User: The target is an ABM domain-containing protein from Thalassotalea, possibly one domain of it: MIHRVNQFYAADNQAQSLKEFFQELVDYINNSEGCMGCQLLQDEQDDSHFVILEQWQTKEAHQASLNQYPADKMQAAMPLFGKPPEGDYYTLIKE

The starting binder is an 84-residue minibinder: QLPELSKRQEKRIGDALFFFLKDLPNKKSKEETAKRIVDFFEETGLPDYLKEVFEIRTGVVDPKDLSPKKKIYNFIYLFIQYVF

A model of the two together, with the target as the first chain:
């Protein structure tokens, strides 16, 4: 099992639209083969700041899910982001 | 499968793709969008490893050899692969 942690910031006045896009993205991720869970978080003090926590059986499962995501939907979402997204893989050390 | 890059190289690829895609008008034609993608690859200052990644994914040396639809599709998938 591997964790993916991604951080995002909405463009000015796009926080609600970005939240709606992420709610749909989380549904896609949760239905992907090898997904073990996915949680969408919004910063309590900054409505434009989001974190997505993902649990995958393997890195390859995460990458395969990304490779199947509809490119048209991603292209349409690009104006909603205010900063380059950031993310990486993490191993679980302790619960 | 894409080549193994350092985290610094992946970050630079992801950022470059992000800023380019964010500046694209959503309502441009596929042909206009495809032309801008080709210009992006031909502009000075573009990292050579971005071109190598694109060649590996697409199997072509020159982006001009892809149809407009394929150019756009593969370009967005590079963004997804290096950012999400």
């Amino acid at each position: 099992m591997i964790h993916r942690v991604n951080q995002f910031y909405a463009a000015d006045n796009q926080a609600q639209s970005l939240k709606e896009f992420f709610q749909e993205l989380v549904d896609y991720i949760n239905n992907s083969e090898g997904c073990m869970g996915c949680q969408l978080l919004q910063d309590e003090q900054d409505d434009s700041h989001f974190v997505i926590l993902e649990q995958w059986q393997t890195k390859e499962a995460h990458q395969a899910s990304l490779n199947q995501y509809p490119a048209d939907k991603m292209q349409a979402a690009m104006p909603l982001f205010g900063k380059p997204p950031e993310g990486d893989y993490y191993t679980l050390i302790k619960e | 499968q894409l080549p193994e890059l350092s985290k610094r190289q992946e970050k630079r690829i992801g950022d470059a793709l992000f800023f380019f895609l964010k500046d694209l008008p959503n309502k441009k034609s596929k042909e206009e969008t495809a032309k801008r993608i080709v210009d992006f690859f031909e502009e000075t200052g573009l990292p050579d490893y971005l071109k190598e990644v694109f060649e590996i994914r697409t199997g072509v040396v020159d982006p001009k050899d892809l149809s407009p639809k394929k150019k756009i599709y593969n370009f967005i998938y590079l963004f997804i692969q290096y950012v999400f």

Where does it sit?

Advisor: All structures and outcomes here are computed, with binding judged by a model rather than measured. The binder's first helix lies along the target's stretch from Met78 to Asp88, and its fourth helix meets the target's Leu66, Ala71 and Met74. Its C-terminal Phe84 sits among the target's Phe8, Leu25, Leu66, Met74 and Phe81, with backbone hydrogen bonds to target Arg4, Asn6 and His62. Each trial alters the template, meaning the best binder so far.

User: What do Tyr77 to Val and Phe84 to Gln do?

Advisor: They are predicted to be severely damaging. Tyr77 rests on target Asn67 and Ala71 and hydrogen-bonds to the backbone of target Tyr69, while Phe84 fills a hydrophobic pocket. Short valine and polar glutamine seem poor replacements, but the variant has no reliable pose to show what happens.

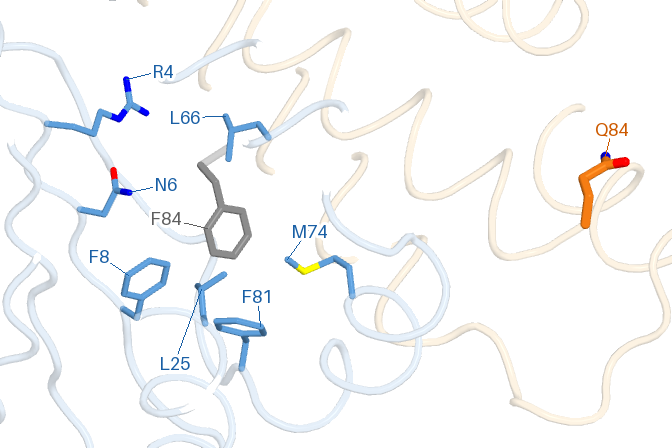
Phe84 to Gln, overlaid on the template's pose near target Phe8, Leu25 and Phe81, with the old side chain gray, the new orange and target residues blue. Here and below, any dashes link polar atoms that lie close in one sampled model; some don't hold up in repeat predictions, and the text doesn't count them.

User: And Phe18 to Ile, Leu21 to Val and Lys22 to Met?

Advisor: This variant ranks far lower and cannot be placed with confidence. In the first helix, Phe18 covers target Met78, Phe81 and Lys83 through Pro85, and Leu21 also touches Met78. Smaller residues may leave gaps, and methionine cannot make Lys22's hydrogen bonds to the backbone of target Pro79 and Phe81.

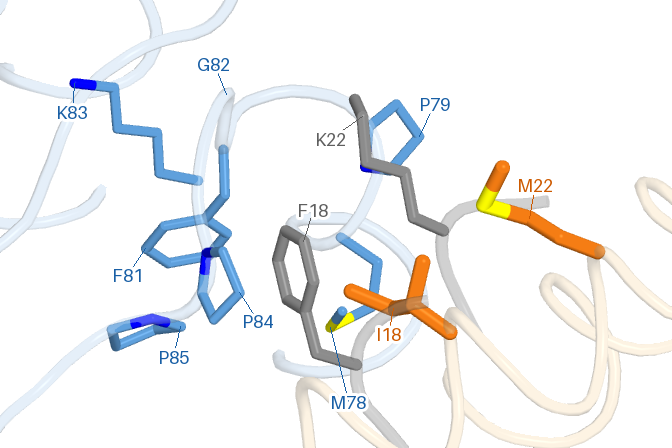
Phe18 to Ile and Lys22 to Met, overlaid on the template's pose near target Met78, Pro79 and Phe81.

User: What about Lys11 to Tyr, Phe19 to Val and Phe79 to Asn?

Advisor: Together they are expected to hurt badly, and the pose becomes uncertain. They remove Lys11's salt bridge with target Glu86 and the rings that rest on target Pro84 (Phe19) and on Met74 and Met78 (Phe79). Any of these losses could matter.

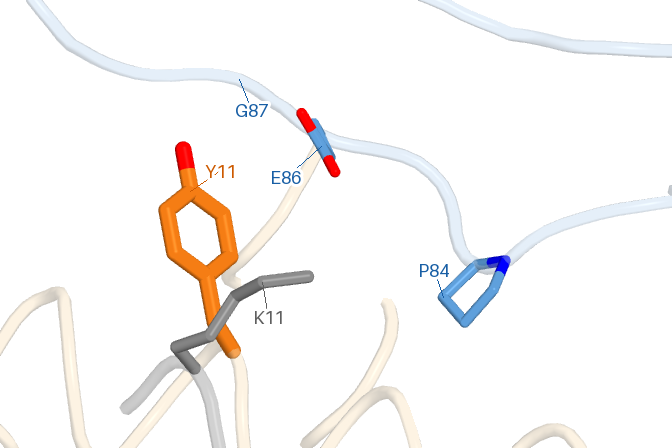
Lys11 to Tyr, with target Pro84 and Glu86.

User: How do Phe18 to Ile, Ile76 to Val and Phe79 to Tyr fare?

Advisor: They score far below the template, with no dependable pose. Besides losing Phe18's ring, the binder shortens the side chain against target Ala71, Met74 and Gln75 and adds a hydroxyl near the target's methionines. Their separate effects are unknown.

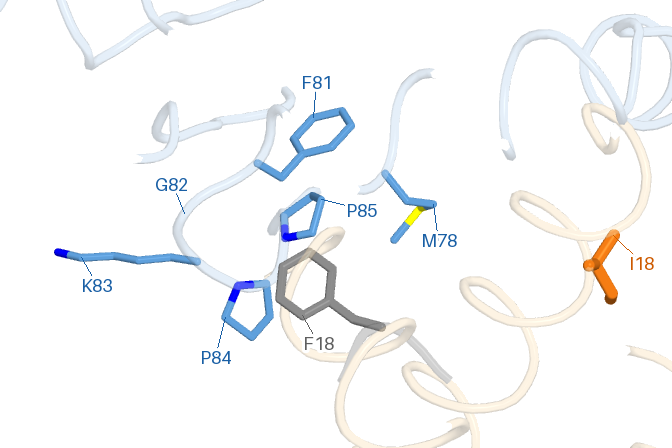
Phe18 to Ile, overlaid on the template's pose near target Met78, Phe81 and Pro84.

User: Take Asp15 to Lys, Phe18 to Met and Lys22 to Phe.

Advisor: The prediction is strongly deleterious, and the placement is unresolved. The charge beside target Pro84 reverses, a flexible chain replaces Phe18's flat ring, and Lys22's hydrogen-bonding amine disappears. Aromatic rings stack well on prolines, which may be part of what is lost.

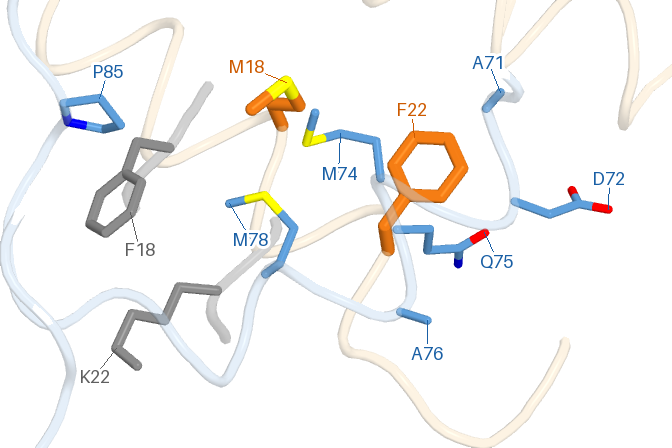
Phe18 to Met and Lys22 to Phe, overlaid on the template's pose with target Met74, Met78 and Pro85.

User: What does Val83 to Ser do?

Advisor: It is predicted to be beneficial, and the variant becomes the template. Serine touches target Pro85 as valine does, and the binder's Phe84 now reaches that proline too. A smaller neighbor may let the terminal ring settle more closely.

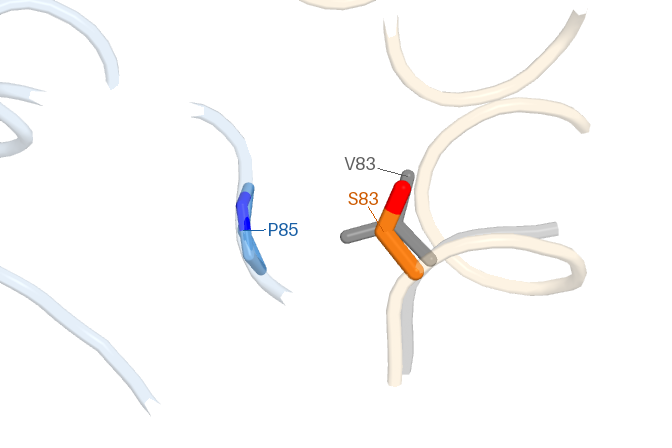
Val83 to Ser, with target Pro85.

User: How about Phe18 to Leu, Leu21 to Ile and Phe84 to Leu?

Advisor: That combination ranks much lower and yields no trustworthy pose. All remain hydrophobic, but the rings on the target's Met78 to Pro85 stretch and in its pocket are gone, and the Met78 contact at binder position 21 is reshaped. Hydrophobicity alone seems insufficient.

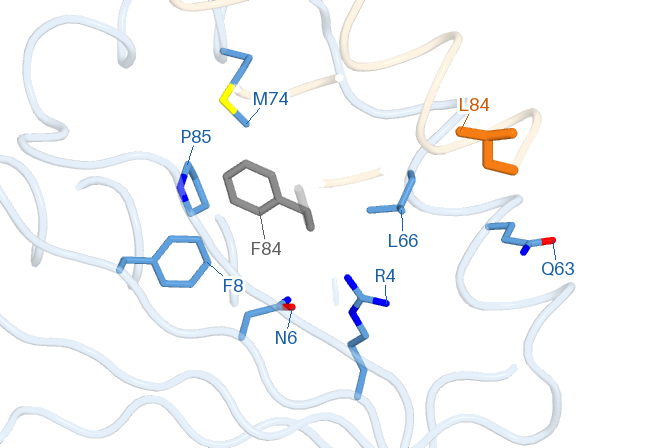
Phe84 to Leu, overlaid on the template's pose near target Phe8, Leu66 and Met74.

User: And Lys22 to Met with Phe84 to Leu?

Advisor: These are expected to hurt greatly, even with Phe18 intact. Methionine gives up the hydrogen bond to target Phe81's backbone, and leucine may underfill the pocket. Neither can be singled out, and the pose is uncertain.

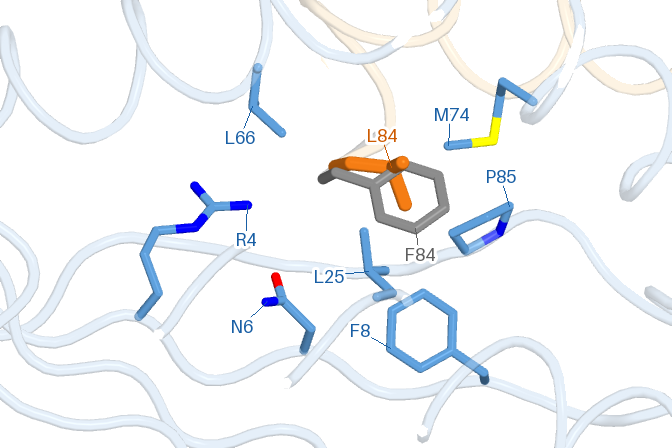
Phe84 to Leu, with target Phe8, Leu25 and Met74.

User: What happens with Ile76 to Thr?

Advisor: It is predicted to be neutral, so the template stays. Threonine, also beta-branched, keeps the contacts with target Ala71, Met74 and Gln75 and adds a hydrogen bond to Gln75. The binder's Arg57 loses its bond to target Asn67, perhaps offsetting that gain.

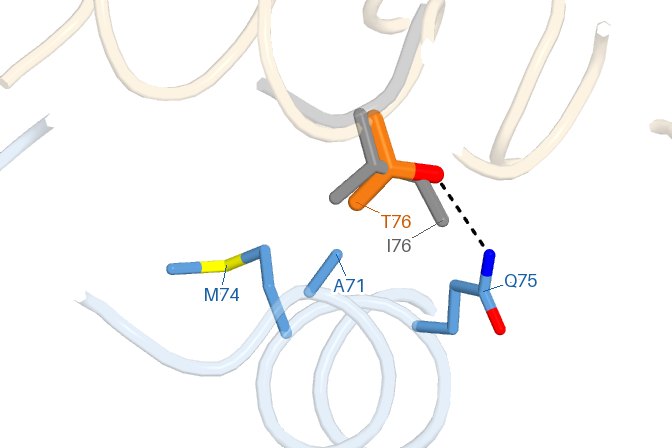
Ile76 to Thr, with target Ala71, Met74 and Gln75.

User: What if Ile76 to Thr comes with Asn26 to Glu and Tyr73 to Ser?

Advisor: This scores above the template, and all three are carried forward. Thr76 again bonds to target Gln75, Ser73 only grazes target Ala71 where tyrosine rested on it, and position 26 makes no lasting contact. Binder Gln81 gains packing on target Leu66, while Lys7 loses packing on target Asp88. Since Thr76 alone is neutral, the gain probably involves one or both of the other substitutions.

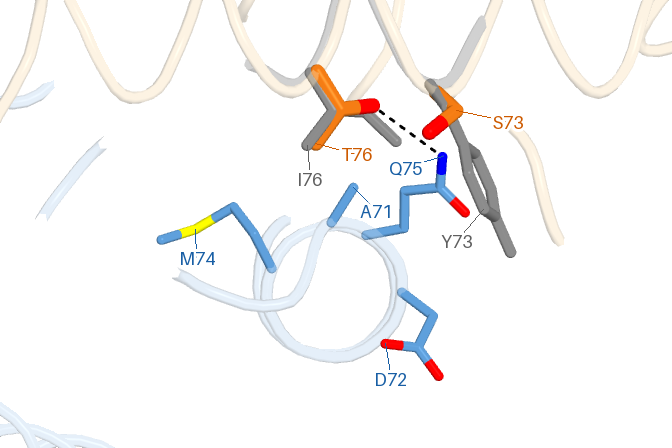
Ile76 to Thr and Tyr73 to Ser, with target Ala71, Met74 and Gln75.

User: What about Ile72 to Val?

Advisor: It ranks lower. Both side chains merely brush target Gln75, so the contacts do not explain it. Valine's weaker helix preference is one possibility.

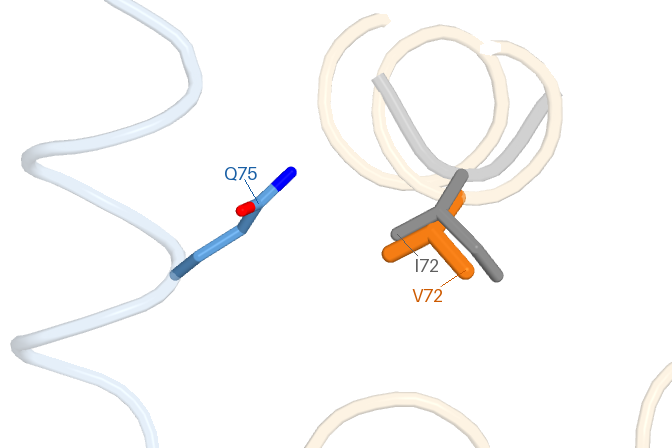
Ile72 to Val, with target Gln75.

User: And Lys64 to Ser?

Advisor: This is expected to hurt. Neither residue in this binder loop keeps a contact with the target, leaving the cause unclear.

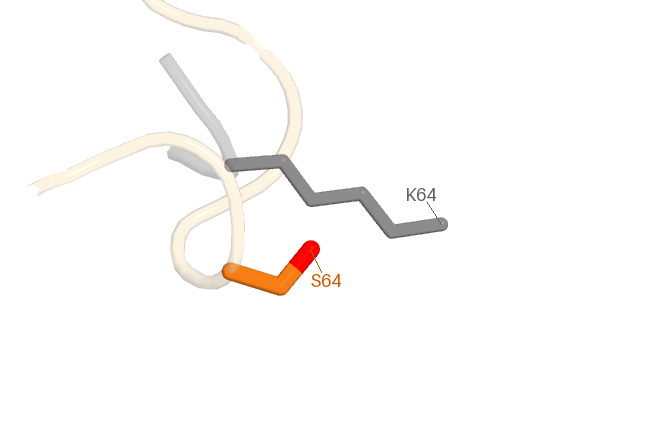
Lys64 to Ser, with no target residue close enough to draw.

User: How does Phe84 to Arg fare?

Advisor: It is predicted to be highly damaging, with no credible pose. This lone substitution shows how much rests on Phe84. Burying a charge among the target's Phe8, Leu25 and Met74, close to its Arg4, is likely to be costly.

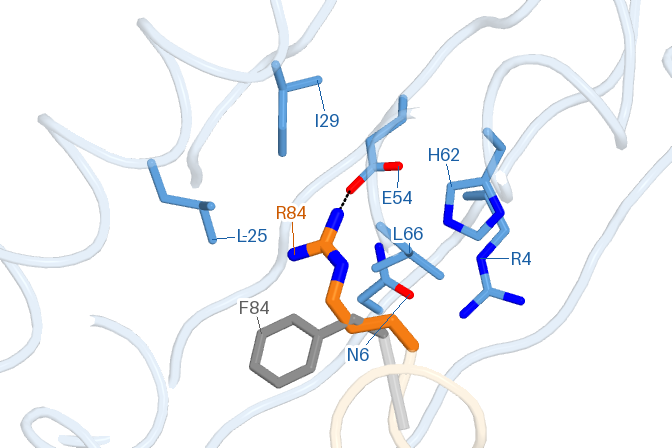
Phe84 to Arg, with target Arg4, Leu25 and Leu66.

User: What do Lys7 to Arg and Pro25 to Ala do?

Advisor: The pair is predicted to be advantageous and joins the template. Arginine keeps the salt bridge with target Asp88, and Ala25 rests on target Pro79, where proline made no stable contact. Removing proline may also regularize the first helix, though the credit cannot be divided.

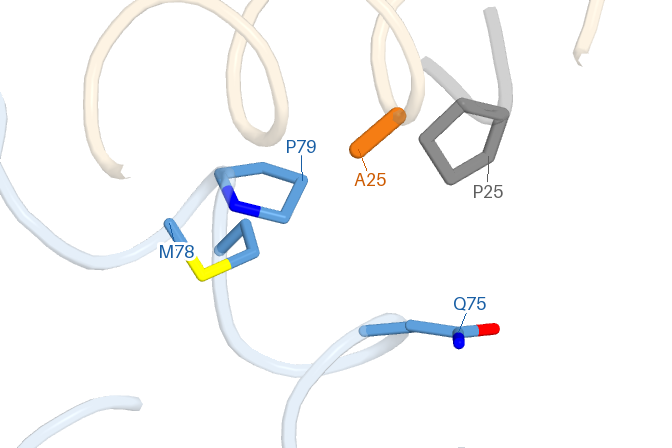
Pro25 to Ala, with target Gln75, Met78 and Pro79.

User: And Gln1 to Asn, Tyr77 to Phe and Phe79 to Ile?

Advisor: The variant scores well below the template. Position 1 stays off the target and Phe77 still touches target Asn67. However, Ile79 only skims target Met78, whereas phenylalanine spans Met74, Met78 and Pro85. That is the likeliest cause, although binder Gln81 also loses a hydrogen bond to target Gln63's backbone.

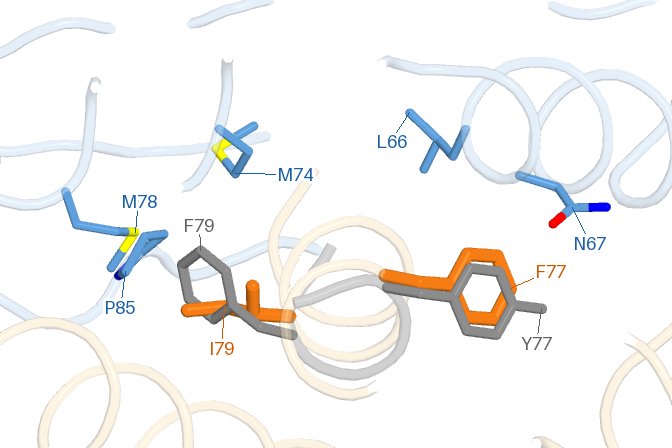
Phe79 to Ile and Tyr77 to Phe, with target Asn67, Met74, Met78 and Pro85.

User: What about Lys28 to Asp?

Advisor: It is predicted to be deleterious. This reverses a charge in a binder loop that has no steady hold on the target before or after, so contacts offer no explanation.

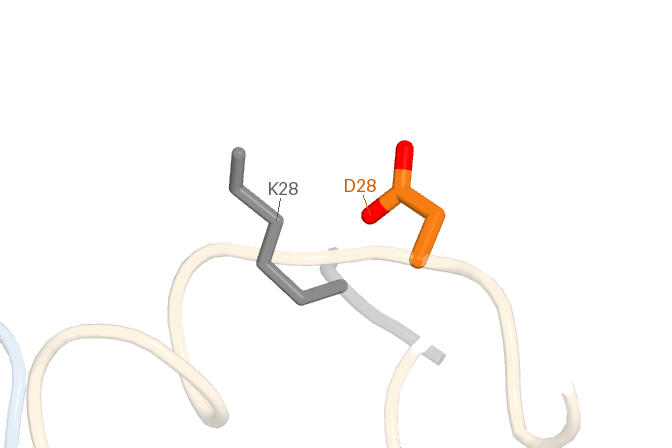
Lys28 to Asp, with the template overlaid on the new pose and no target residue close enough to draw.

User: And Lys71 to Gln?

Advisor: It ranks far lower. Neither residue engages the target, yet the interface shifts. Binder Arg57 and Gln81 lose their hydrogen bonds to target Asn67 and Gln63, and Phe84 loses target Leu66. Binder Ile72 gains target Gln75 and Tyr77 bonds to Asn67, evidently without compensating. Lys71 may help position the fourth helix.

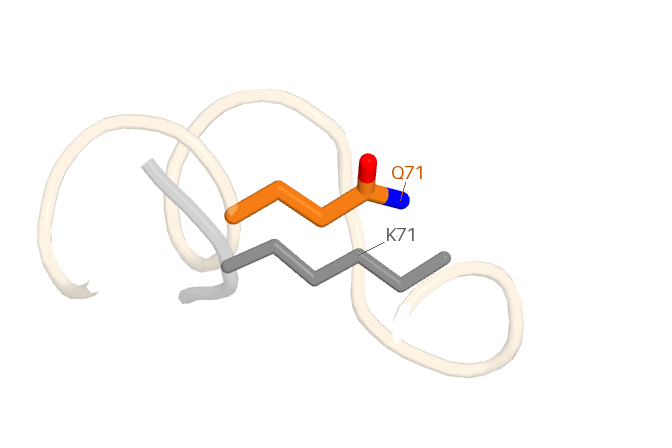
Lys71 to Gln, with no target residue close enough to draw.

User: How do Lys30 to Pro, Glu55 to Lys and Tyr77 to Lys do?

Advisor: They are expected to hurt. Lys77 touches target Ala71 instead of tyrosine's partner Asn67, and binder Arg57 loses its bond to Asn67. Positions 30 and 55 lie off the interface, in the second and third helices, but could affect the fold.

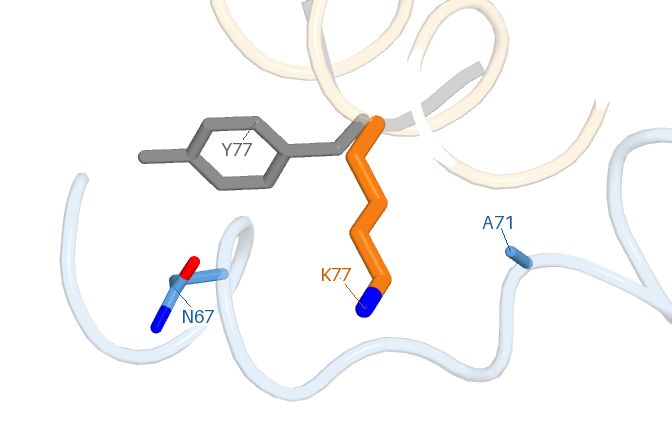
Tyr77 to Lys, with target Asn67 and Ala71.

User: What about Ala25 to Ile, Thr76 to Asn and Phe84 to Tyr?

Advisor: They score far below the template, and no pose is convincing. Isoleucine could crowd target Pro79, asparagine may fit less well against target Ala71 and Met74, and tyrosine brings a hydroxyl to the hydrophobic pocket. The blame cannot be assigned.

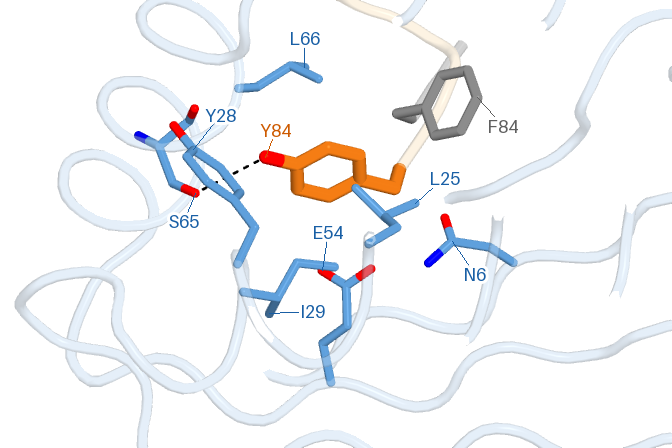
Phe84 to Tyr, with target Asn6, Leu25 and Leu66.

User: Which design is best overall?

Advisor: The template carrying Lys7 to Arg, Pro25 to Ala, Asn26 to Glu, Tyr73 to Ser, Ile76 to Thr and Val83 to Ser ranks far higher than the start, with a confidently predicted interface: QLPELSRRQEKRIGDALFFFLKDLAEKKSKEETAKRIVDFFEETGLPDYLKEVFEIRTGVVDPKDLSPKKKISNFTYLFIQYSF

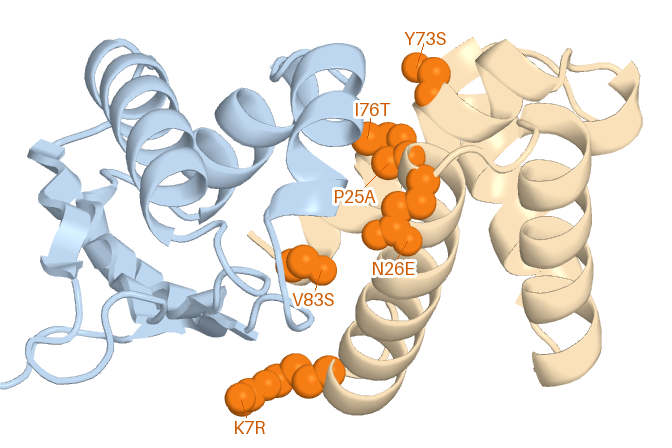
The final complex, with the target pale blue, the binder pale orange and the substituted side chains as orange spheres.

User: So what does this target want from a binder?

Advisor: The predictions favor a terminal Phe84 in the target's hydrophobic pocket, its backbone bonded to target Arg4, Asn6 and His62. They also favor Phe18 and Phe79 against the target's methionines and prolines, and Lys22 reaching the target's backbone, though these are only changed in combinations.

Around that core, the best design has positive residues at binder positions 7 and 11 facing target Asp88 and Glu86, and Arg57 and Gln81 bonding to target Asn67 and Gln63. Small side chains suit position 83 and appear to suit 25 and 73, while 76 accepts isoleucine or threonine.

The predictions argue against trading the core rings for aliphatic, polar or charged residues. They also discourage treating positions with little or no target contact as free, since substitutions at binder Lys28, Lys64, Ile72 and especially Lys71 all rank lower.